# Designing a minibinder against an archease domain protein

The target is an archease domain-containing protein from Synergistales, and the sequence used here may cover just one domain of it. The binding site combines a helical face, carrying several acidic side chains, with neighboring strands and loops.

Target sequence: MPWKELPHTADAGLEIEADSAEGLVLESAKALYSFMFGEFSDLKPDQEDTIKIESLDLLELFVSWLNELLYIYDVRERIFYPRDVSIDLQGMRLSVNGNLCIPPKPVRAIKAVTYGSAEITTKPTWRFRVYLDL

The starting design is a helical minibinder of 88 residues: QRLLDPGLLAEAAEELRPAYEDFRRNPRAWSLRRRASLARIVELLARVGSGLSEEEVEERRESMSADQIMNYVRHFLRDYDEAQAAAQ

Co-folded model of the target and the binder:
């Protein structure tokens, strides 16, 4: 599997791997939703939407990406399901097209994705390691 | 979807933006040390209606993490900036 739960110390964590920056955006969303909702069937798309994120560096970009998904869930009671990813690594800008969907029944709640102990590396593959505040 | 006093929104943006920019550069400091500043930020977010109602603040104030609070601040500032650009 392209992601795994990290050994638990105080909070849960995720480690995601992909072959590209765009792939890591998609796979990190899948990992987050698998953690929150477990196994779920086809989502019911509702409205098209676009998420845009600007950041200072790569780690902030991916942490902010996941926190955006959590914000949408917390405030709009929807999950954003990504379809198309455009990432500008020189400018640290991310643009994702997708759909808002009615969420499945949750199995675990997440308050935030934390910056503490978060890591991202790009060689030999894209790997993102992050801890969750439950 | 809440219509609020533009002066209140401007004052909130002026206070929240430096806090958010500091968080972006020092997120761990906010998790470890700045609980009073976080409490003030939550109260301000409730007053401007930025994703948190007054009832939600009363229920969640002590349980919200720094990272969670700053997600709300980020969205408020983005919405405020977009509204300002649209008005020009």
């Amino acid at each position: 599997m392209p992601w795994k739960e990290l050994p638990h110390t105080a909070d849960a964590g995720l480690e995601i791997e992909a072959d590209s920056a765009e792939g890591l955006v998609l796979e990190s969303a899948k990992a987050l939703y698998s953690f929150m909702f477990g196994e779920f069937s086809d989502l019911k798309p509702d409205q098209e939407d676009t998420i845009k994120i600007e950041s200072l560096d790569l780690l902030e970009l991916f942490v902010s990406w996941l926190n955006e998904l959590l914000y949408i869930y917390d405030v709009r009671e929807r999950i954003f399901y990504p379809r198309d990813v455009s990432i500008d690594l020189q400018g640290m800008r991310l643009s994702v097209n997708g759909n808002l969907c009615i969420p499945p029944k949750p199995v675990r709640a997440i308050k935030a994705v934390t910056y503490g102990s978060a890591e991202i590396t790009t060689k030999p593959t894209w790997r993102f390691r992050v801890y969750l505040d439950l | 979807q809440r219509l609020l006093d533009p002066g209140l929104l401007a004052e909130a943006a002026e206070e929240l933006r430096p806090a958010y920019e500091d968080f972006r550069r020092n997120p761990r400091a906010w998790s470890l040390r700045r609980r009073a500043s976080l409490a003030r930020i939550v109260e301000l977010l409730a007053r401007v209606g930025s994703g948190l109602s007054e009832e939600e603040v009363e229920e969640r104030r002590e349980s919200m993490s720094a990272d969670q609070i700053m997600n709300y601040v980020r969205h408020f500032l983005r919405d405020y900036d977009e509204a300002q650009a649209a008005a020009q």

All structures and outcomes here are computed rather than measured, so read every effect on binding as a prediction.

On the target, E60, N67, E68, Y71, D74 and V75 line the helical face. K111 through T114 and D133 lie in strands, and L56, Y115 and G116 sit in loops. Each step makes one or two replacements in the binder and is compared with the baseline, the best design up to that point.

Step 1. From what the model says, Y72->L likely diminishes binding. In binder helix 5, the tyrosine rests against target Y71 and V75 and hydrogen bonds to target D74. With leucine, no reliable bound arrangement emerges, plausibly because both the aromatic ring and its hydroxyl are gone. Y72 stays.

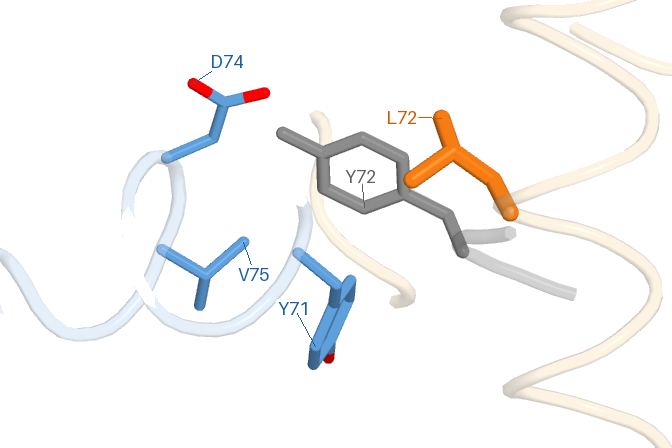
Binder Y72->L beside target Y71, D74 and V75, with the old side chain in gray, the new one in orange and target residues in blue. Dashes in these pictures mark polar contacts in a single prediction; some don't hold up in repeat predictions, and the text doesn't count them.

Step 2. Probably, R24->E leaves the binder holding the target far less tightly, going by the prediction. This helix 1 arginine lies against target L56 and forms a salt bridge with target E60. Glutamate would turn that attraction into repulsion, which may be why the model can no longer place the binder with confidence. R24 stays.

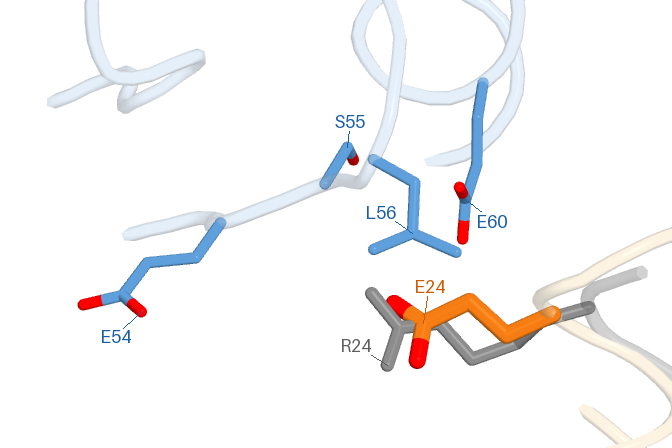
Binder R24->E with target E54, S55, L56 and E60.

Step 3. If S65->N and H75->Y are applied together, predicted binding goes down sharply. Binder S65, in a loop, hydrogen bonds to target D133, while H75 in helix 5 hydrogen bonds to target E68 and touches both it and target Y71. The variant has no convincing docked position, and the loss cannot be assigned to either replacement alone. Both are dropped.

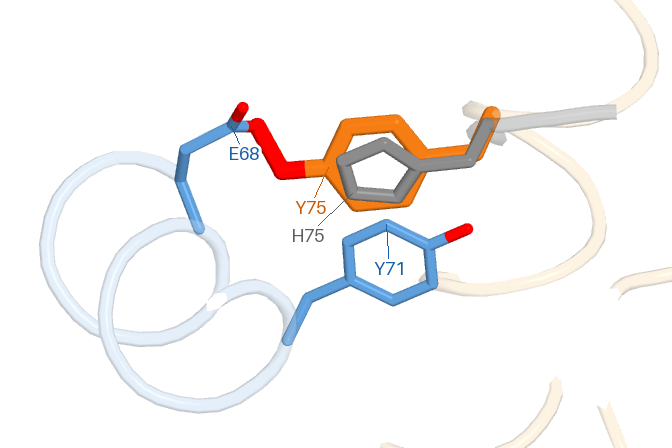
Binder H75->Y with target E68 and Y71.

Step 4. According to the model, R78->H likely has little effect on binding. The helix 5 arginine makes a salt bridge with target E68, whereas histidine makes no lasting contact. Binder R74 and H75 also engage that glutamate, so a third partner may be dispensable. The baseline keeps R78.

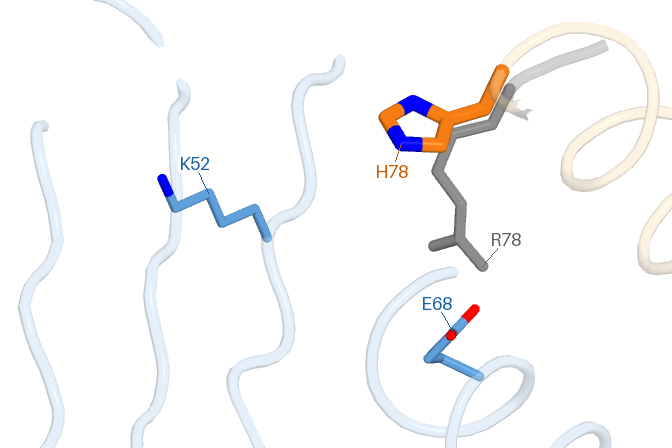
Binder R78->H with target K52 and E68.

Step 5. S31->E probably leaves the modeled binder gripping more tightly. Neither side chain at this helix 2 position holds a steady target contact, so direct contacts do not explain the gain. Elsewhere, binder R28 now leans on target Y115 and hydrogen bonds to the backbones of target Y115 and A118. Meanwhile, binder R60 loses its salt bridge to target D74, binder N71 its hydrogen bond to target N67, and binder Y72 its contact with target V75. E31 enters the baseline.

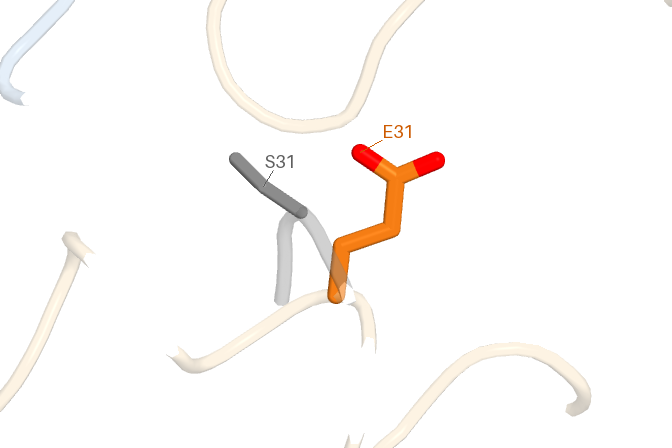
Binder S31->E, with no target residue near enough to draw.

Step 6. With Y72->R applied, binding is expected to fall steeply. The baseline tyrosine touches target Y71 and hydrogen bonds to target D74. Arginine could in principle pair with that aspartate, yet no dependable complex results. Taken with the leucine result, this suggests that neither charge nor hydrophobicity alone substitutes for tyrosine. Y72 remains.

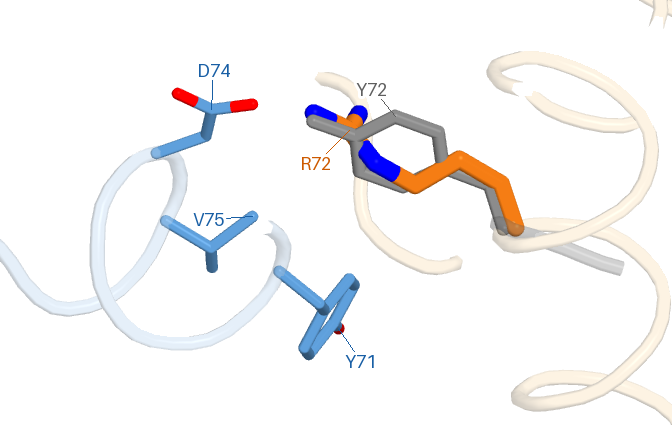
Binder Y72->R with target Y71, D74 and V75.

Step 7. From what the model says, Y72->A with H75->V likely diminishes binding greatly. Both original rings contact target Y71, and they hydrogen bond to target D74 and E68 respectively. Small aliphatic side chains cannot supply those bonds, which may explain why the binder's placement becomes uncertain. Their separate effects are unknown, and neither is kept.

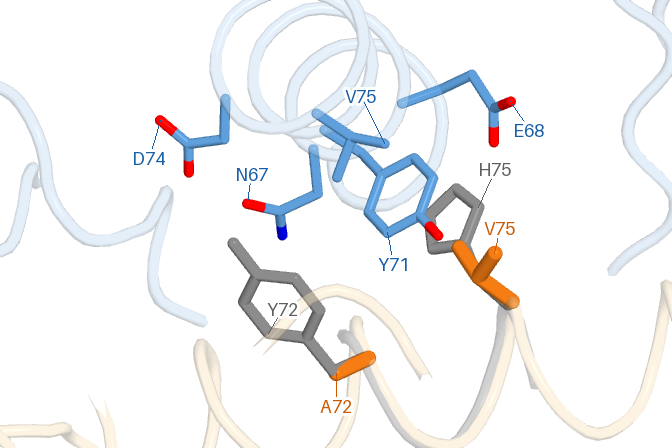
Binder Y72->A and H75->V, laid onto the earlier design's pose, with target N67, E68, Y71, D74 and V75.

Step 8. Probably, P27->F leaves the binder with a much weaker predicted hold. The helix 2 proline nestles against target Y115, and with phenylalanine the model settles on no trustworthy complex. Proline is compact and restricts the backbone, and either property could matter beside this target loop. P27 stays.

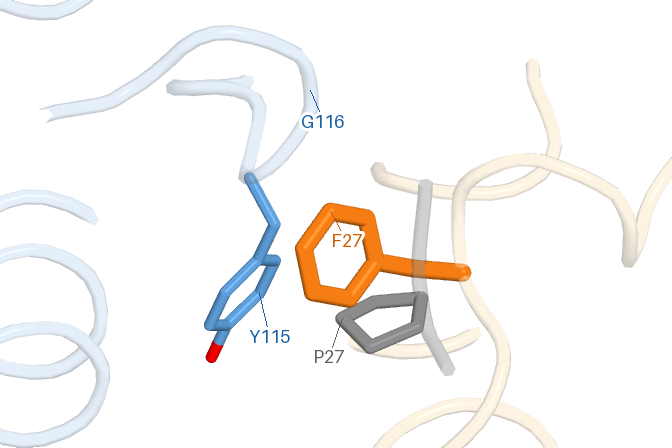
Binder P27->F with target Y115 and G116.

Step 9. If D67->V is applied, computed binding goes up. The helix 5 aspartate touches target T114 and hydrogen bonds to the backbone of target Y115, whereas valine sits against target A112. Binder E31 now contacts target T114 and Y115 and takes up a bond to that same backbone, although binder R78 loses its salt bridge. Perhaps removing one of two competing carboxylates lets the other settle in, while valine suits the small nonpolar alanine. V67 joins the baseline.

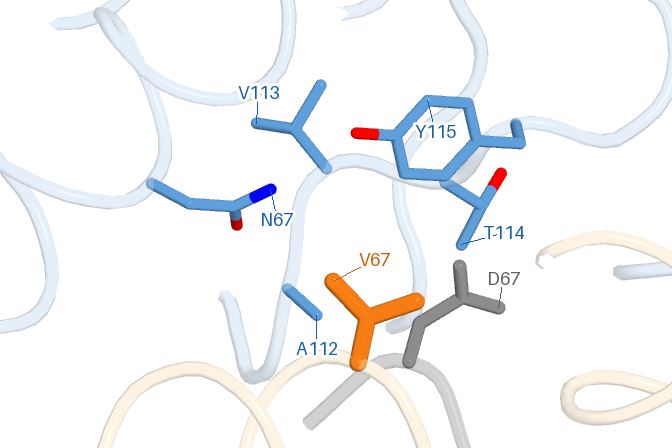
Binder D67->V with target N67, A112, V113, T114 and Y115.

Step 10. The model suggests that L32->R leaves binding about the same. Neither leucine nor arginine at this helix 2 position keeps in touch with the target, which may be why so different a side chain is tolerated. The baseline retains L32.

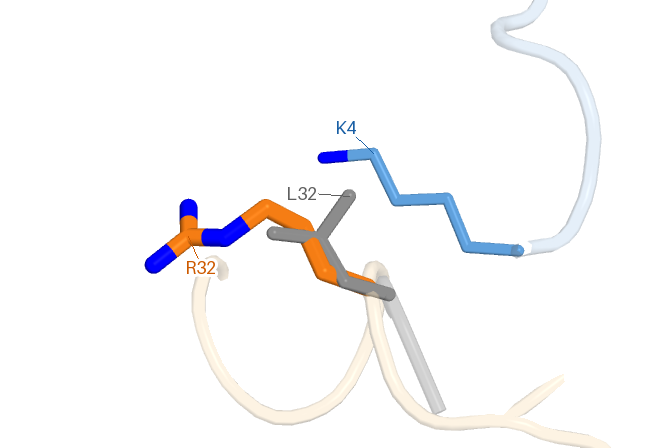
Binder L32->R with target K4.

Step 11. M64->G probably loosens the binder's predicted grip. This loop position has no stable target contact in either form, but neighboring S63 loses its backbone hydrogen bond to target K111. Binder E56 also ends up near the like-charged target D74, while binder V67 gains contacts with target N67 and Y115. Glycine's flexibility may let the loop shift unfavorably. M64 stays.

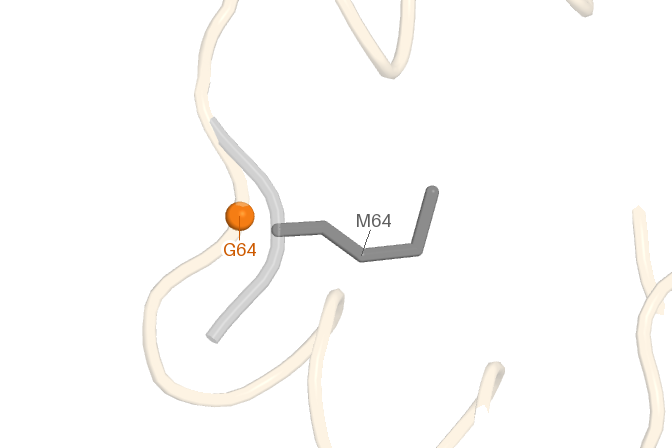
Binder M64->G, with no target residue close enough to show.

Step 12. If E31->S is applied, modeled binding drops a long way. By now the glutamate lies against target T114 and Y115 and hydrogen bonds to the backbones of target Y115 and G116. Serine keeps none of this, presumably lacking the reach. The loss exceeds the gain in step 5, suggesting that E31 matters more alongside V67. It is retained.

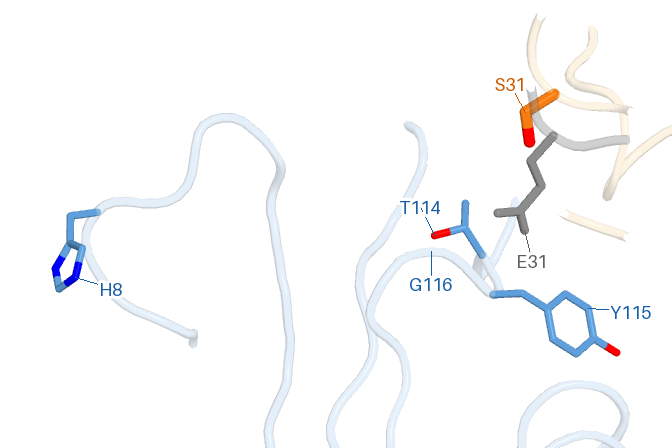
Binder E31->S with target H8, T114, Y115 and G116.

Step 13. From what the model says, P27->L likely weakens binding severely. Leucine still touches target Y115 and also reaches target E60, but neighboring binder R28 loses both its packing and its hydrogen bond with Y115. As with phenylalanine, a larger residue without proline's constraint appears to disturb the local fit. P27 remains.

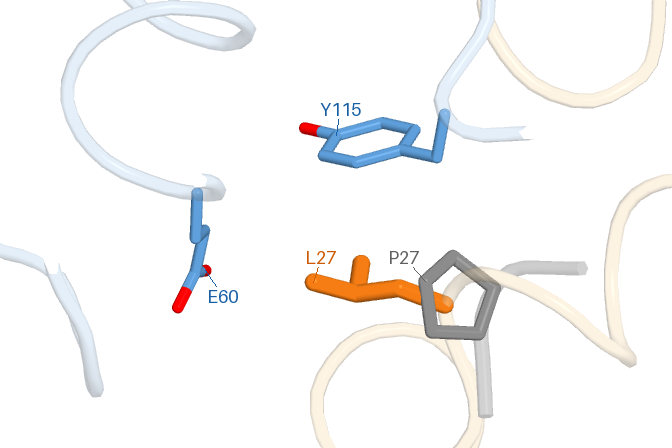
Binder P27->L with target E60 and Y115.

Step 14. Probably, R24->P leaves the binder far less tightly bound in the model. Proline touches target E60 and Y115 but gives up arginine's salt bridge and its contact with target L56. Binder R28 also lets go of target Y115, and binder E31 of target T114. Both replacements tried here remove the positive charge, a plausible shared cause, and proline may also distort helix 1. R24 is kept.

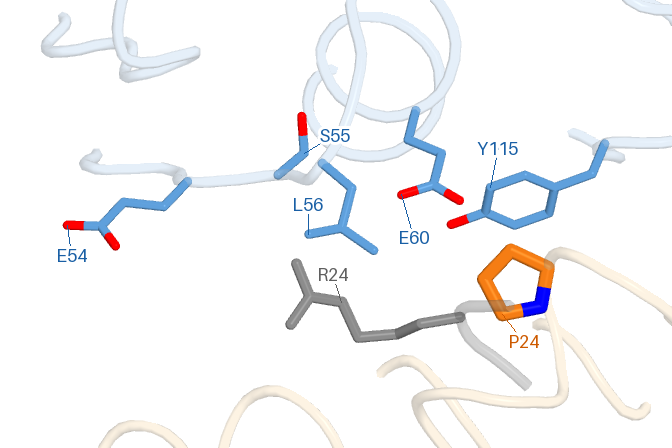
Binder R24->P with target E54, S55, L56, E60 and Y115.

Step 15. If N71->M and R74->K are applied together, predicted binding rises. In helix 5, the asparagine touches only target N67, while methionine spreads across target N67, E68 and Y71. Lysine preserves arginine's salt bridge to target E68. Broader packing by a flexible nonpolar side chain is a possible explanation, but neither replacement is tested alone. Both enter the baseline.

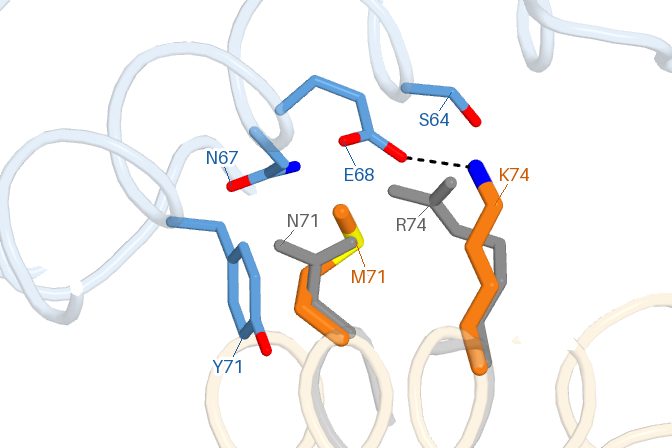
Binder N71->M and R74->K with target S64, N67, E68 and Y71.

Step 16. By the model's account, R28->K likely makes little difference to binding. Lysine keeps this helix 2 position in contact with target Y115 and G116 but lacks arginine's hydrogen bond to the Y115 backbone. The packing may therefore count for more than the bond. The baseline keeps R28.

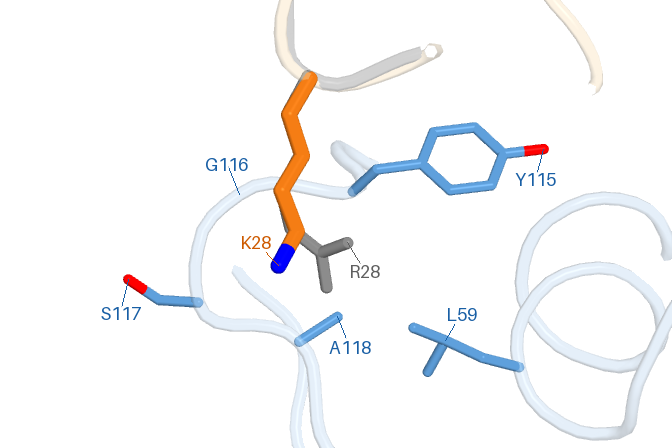
Binder R28->K with target L59, Y115, G116, S117 and A118.

Step 17. E59->R with I69->V probably leaves the predicted hold about as tight as before. These binder positions, in helices 4 and 5 respectively, have no persistent target contact before or after, which fits the flat result. Neither replacement is carried forward.

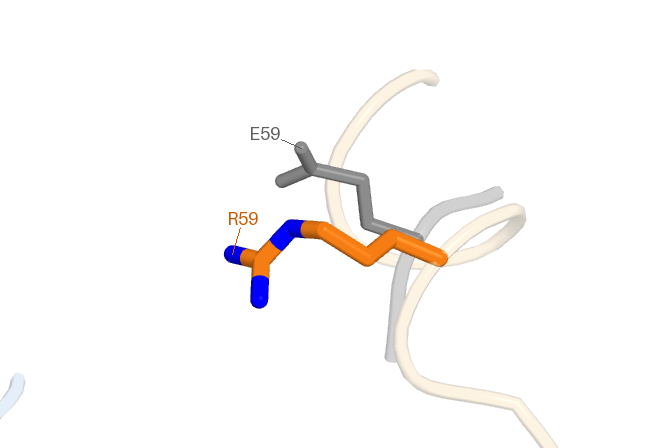
Binder E59->R, with no target residue within drawing distance.

Step 18. If Q68->G is applied, binding is expected to go down. The helix 5 glutamine rests against target K111, whereas glycine only grazes target K111 and A112. Lost side-chain packing and glycine's poor fit in helices could both contribute. Q68 stays.

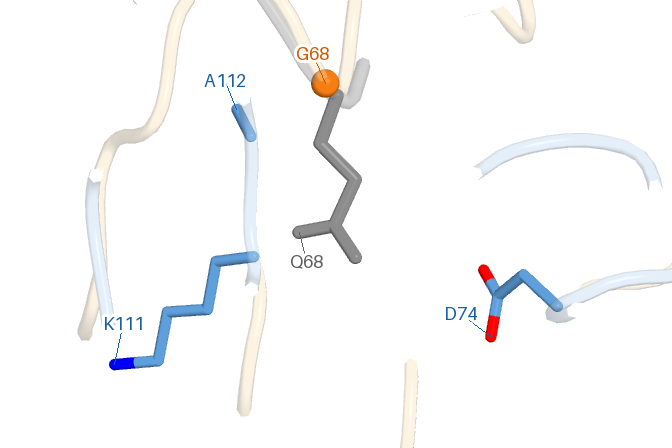
Binder Q68->G with target D74, K111 and A112.

The best design is the baseline from step 15, carrying S31->E, D67->V, N71->M and R74->K. It is predicted to bind far better than the starting design, and its interface is modeled with confidence.

Final sequence: QRLLDPGLLAEAAEELRPAYEDFRRNPRAWELRRRASLARIVELLARVGSGLSEEEVEERRESMSAVQIMMYVKHFLRDYDEAQAAAQ

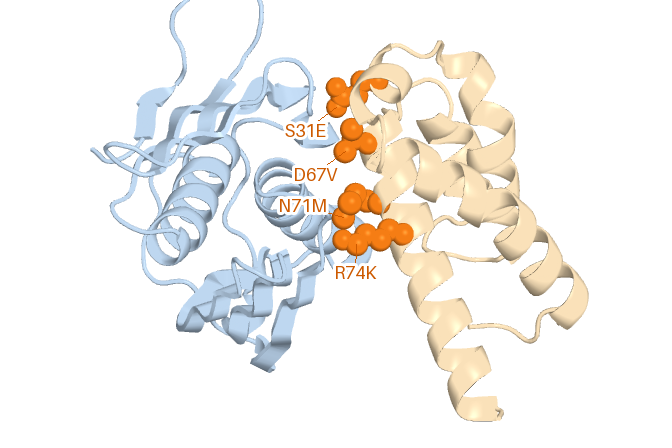
The whole final complex, with the target in pale blue, the binder in pale orange and the side chains that differ from the start as orange spheres.

Around the target's Y115 loop, the predictions favor a binder with proline at 27, a long side chain such as arginine or lysine at 28, and glutamate at 31 to reach the target backbone. That glutamate engages the loop when binder position 67 holds valine, resting on target A112, in place of a second acid.

Along the target's helical face, they favor positive charges opposite the acids: binder R24 at target E60, and lysine or arginine at binder 74 facing target E68, where a further charge at binder 78 seems optional. Binder Y72 supplies a ring against target Y71 and a hydrogen bond to target D74. Binder M71 and H75 complete the packing around that target tyrosine, though each is tested only in paired replacements.

The predictions argue against removing the charge at binder 24, putting bulky residues at 27, shortening 31 or giving up the tyrosine at 72. They also disfavor glycine at binder 64 and 68, in the stretch that meets target K111.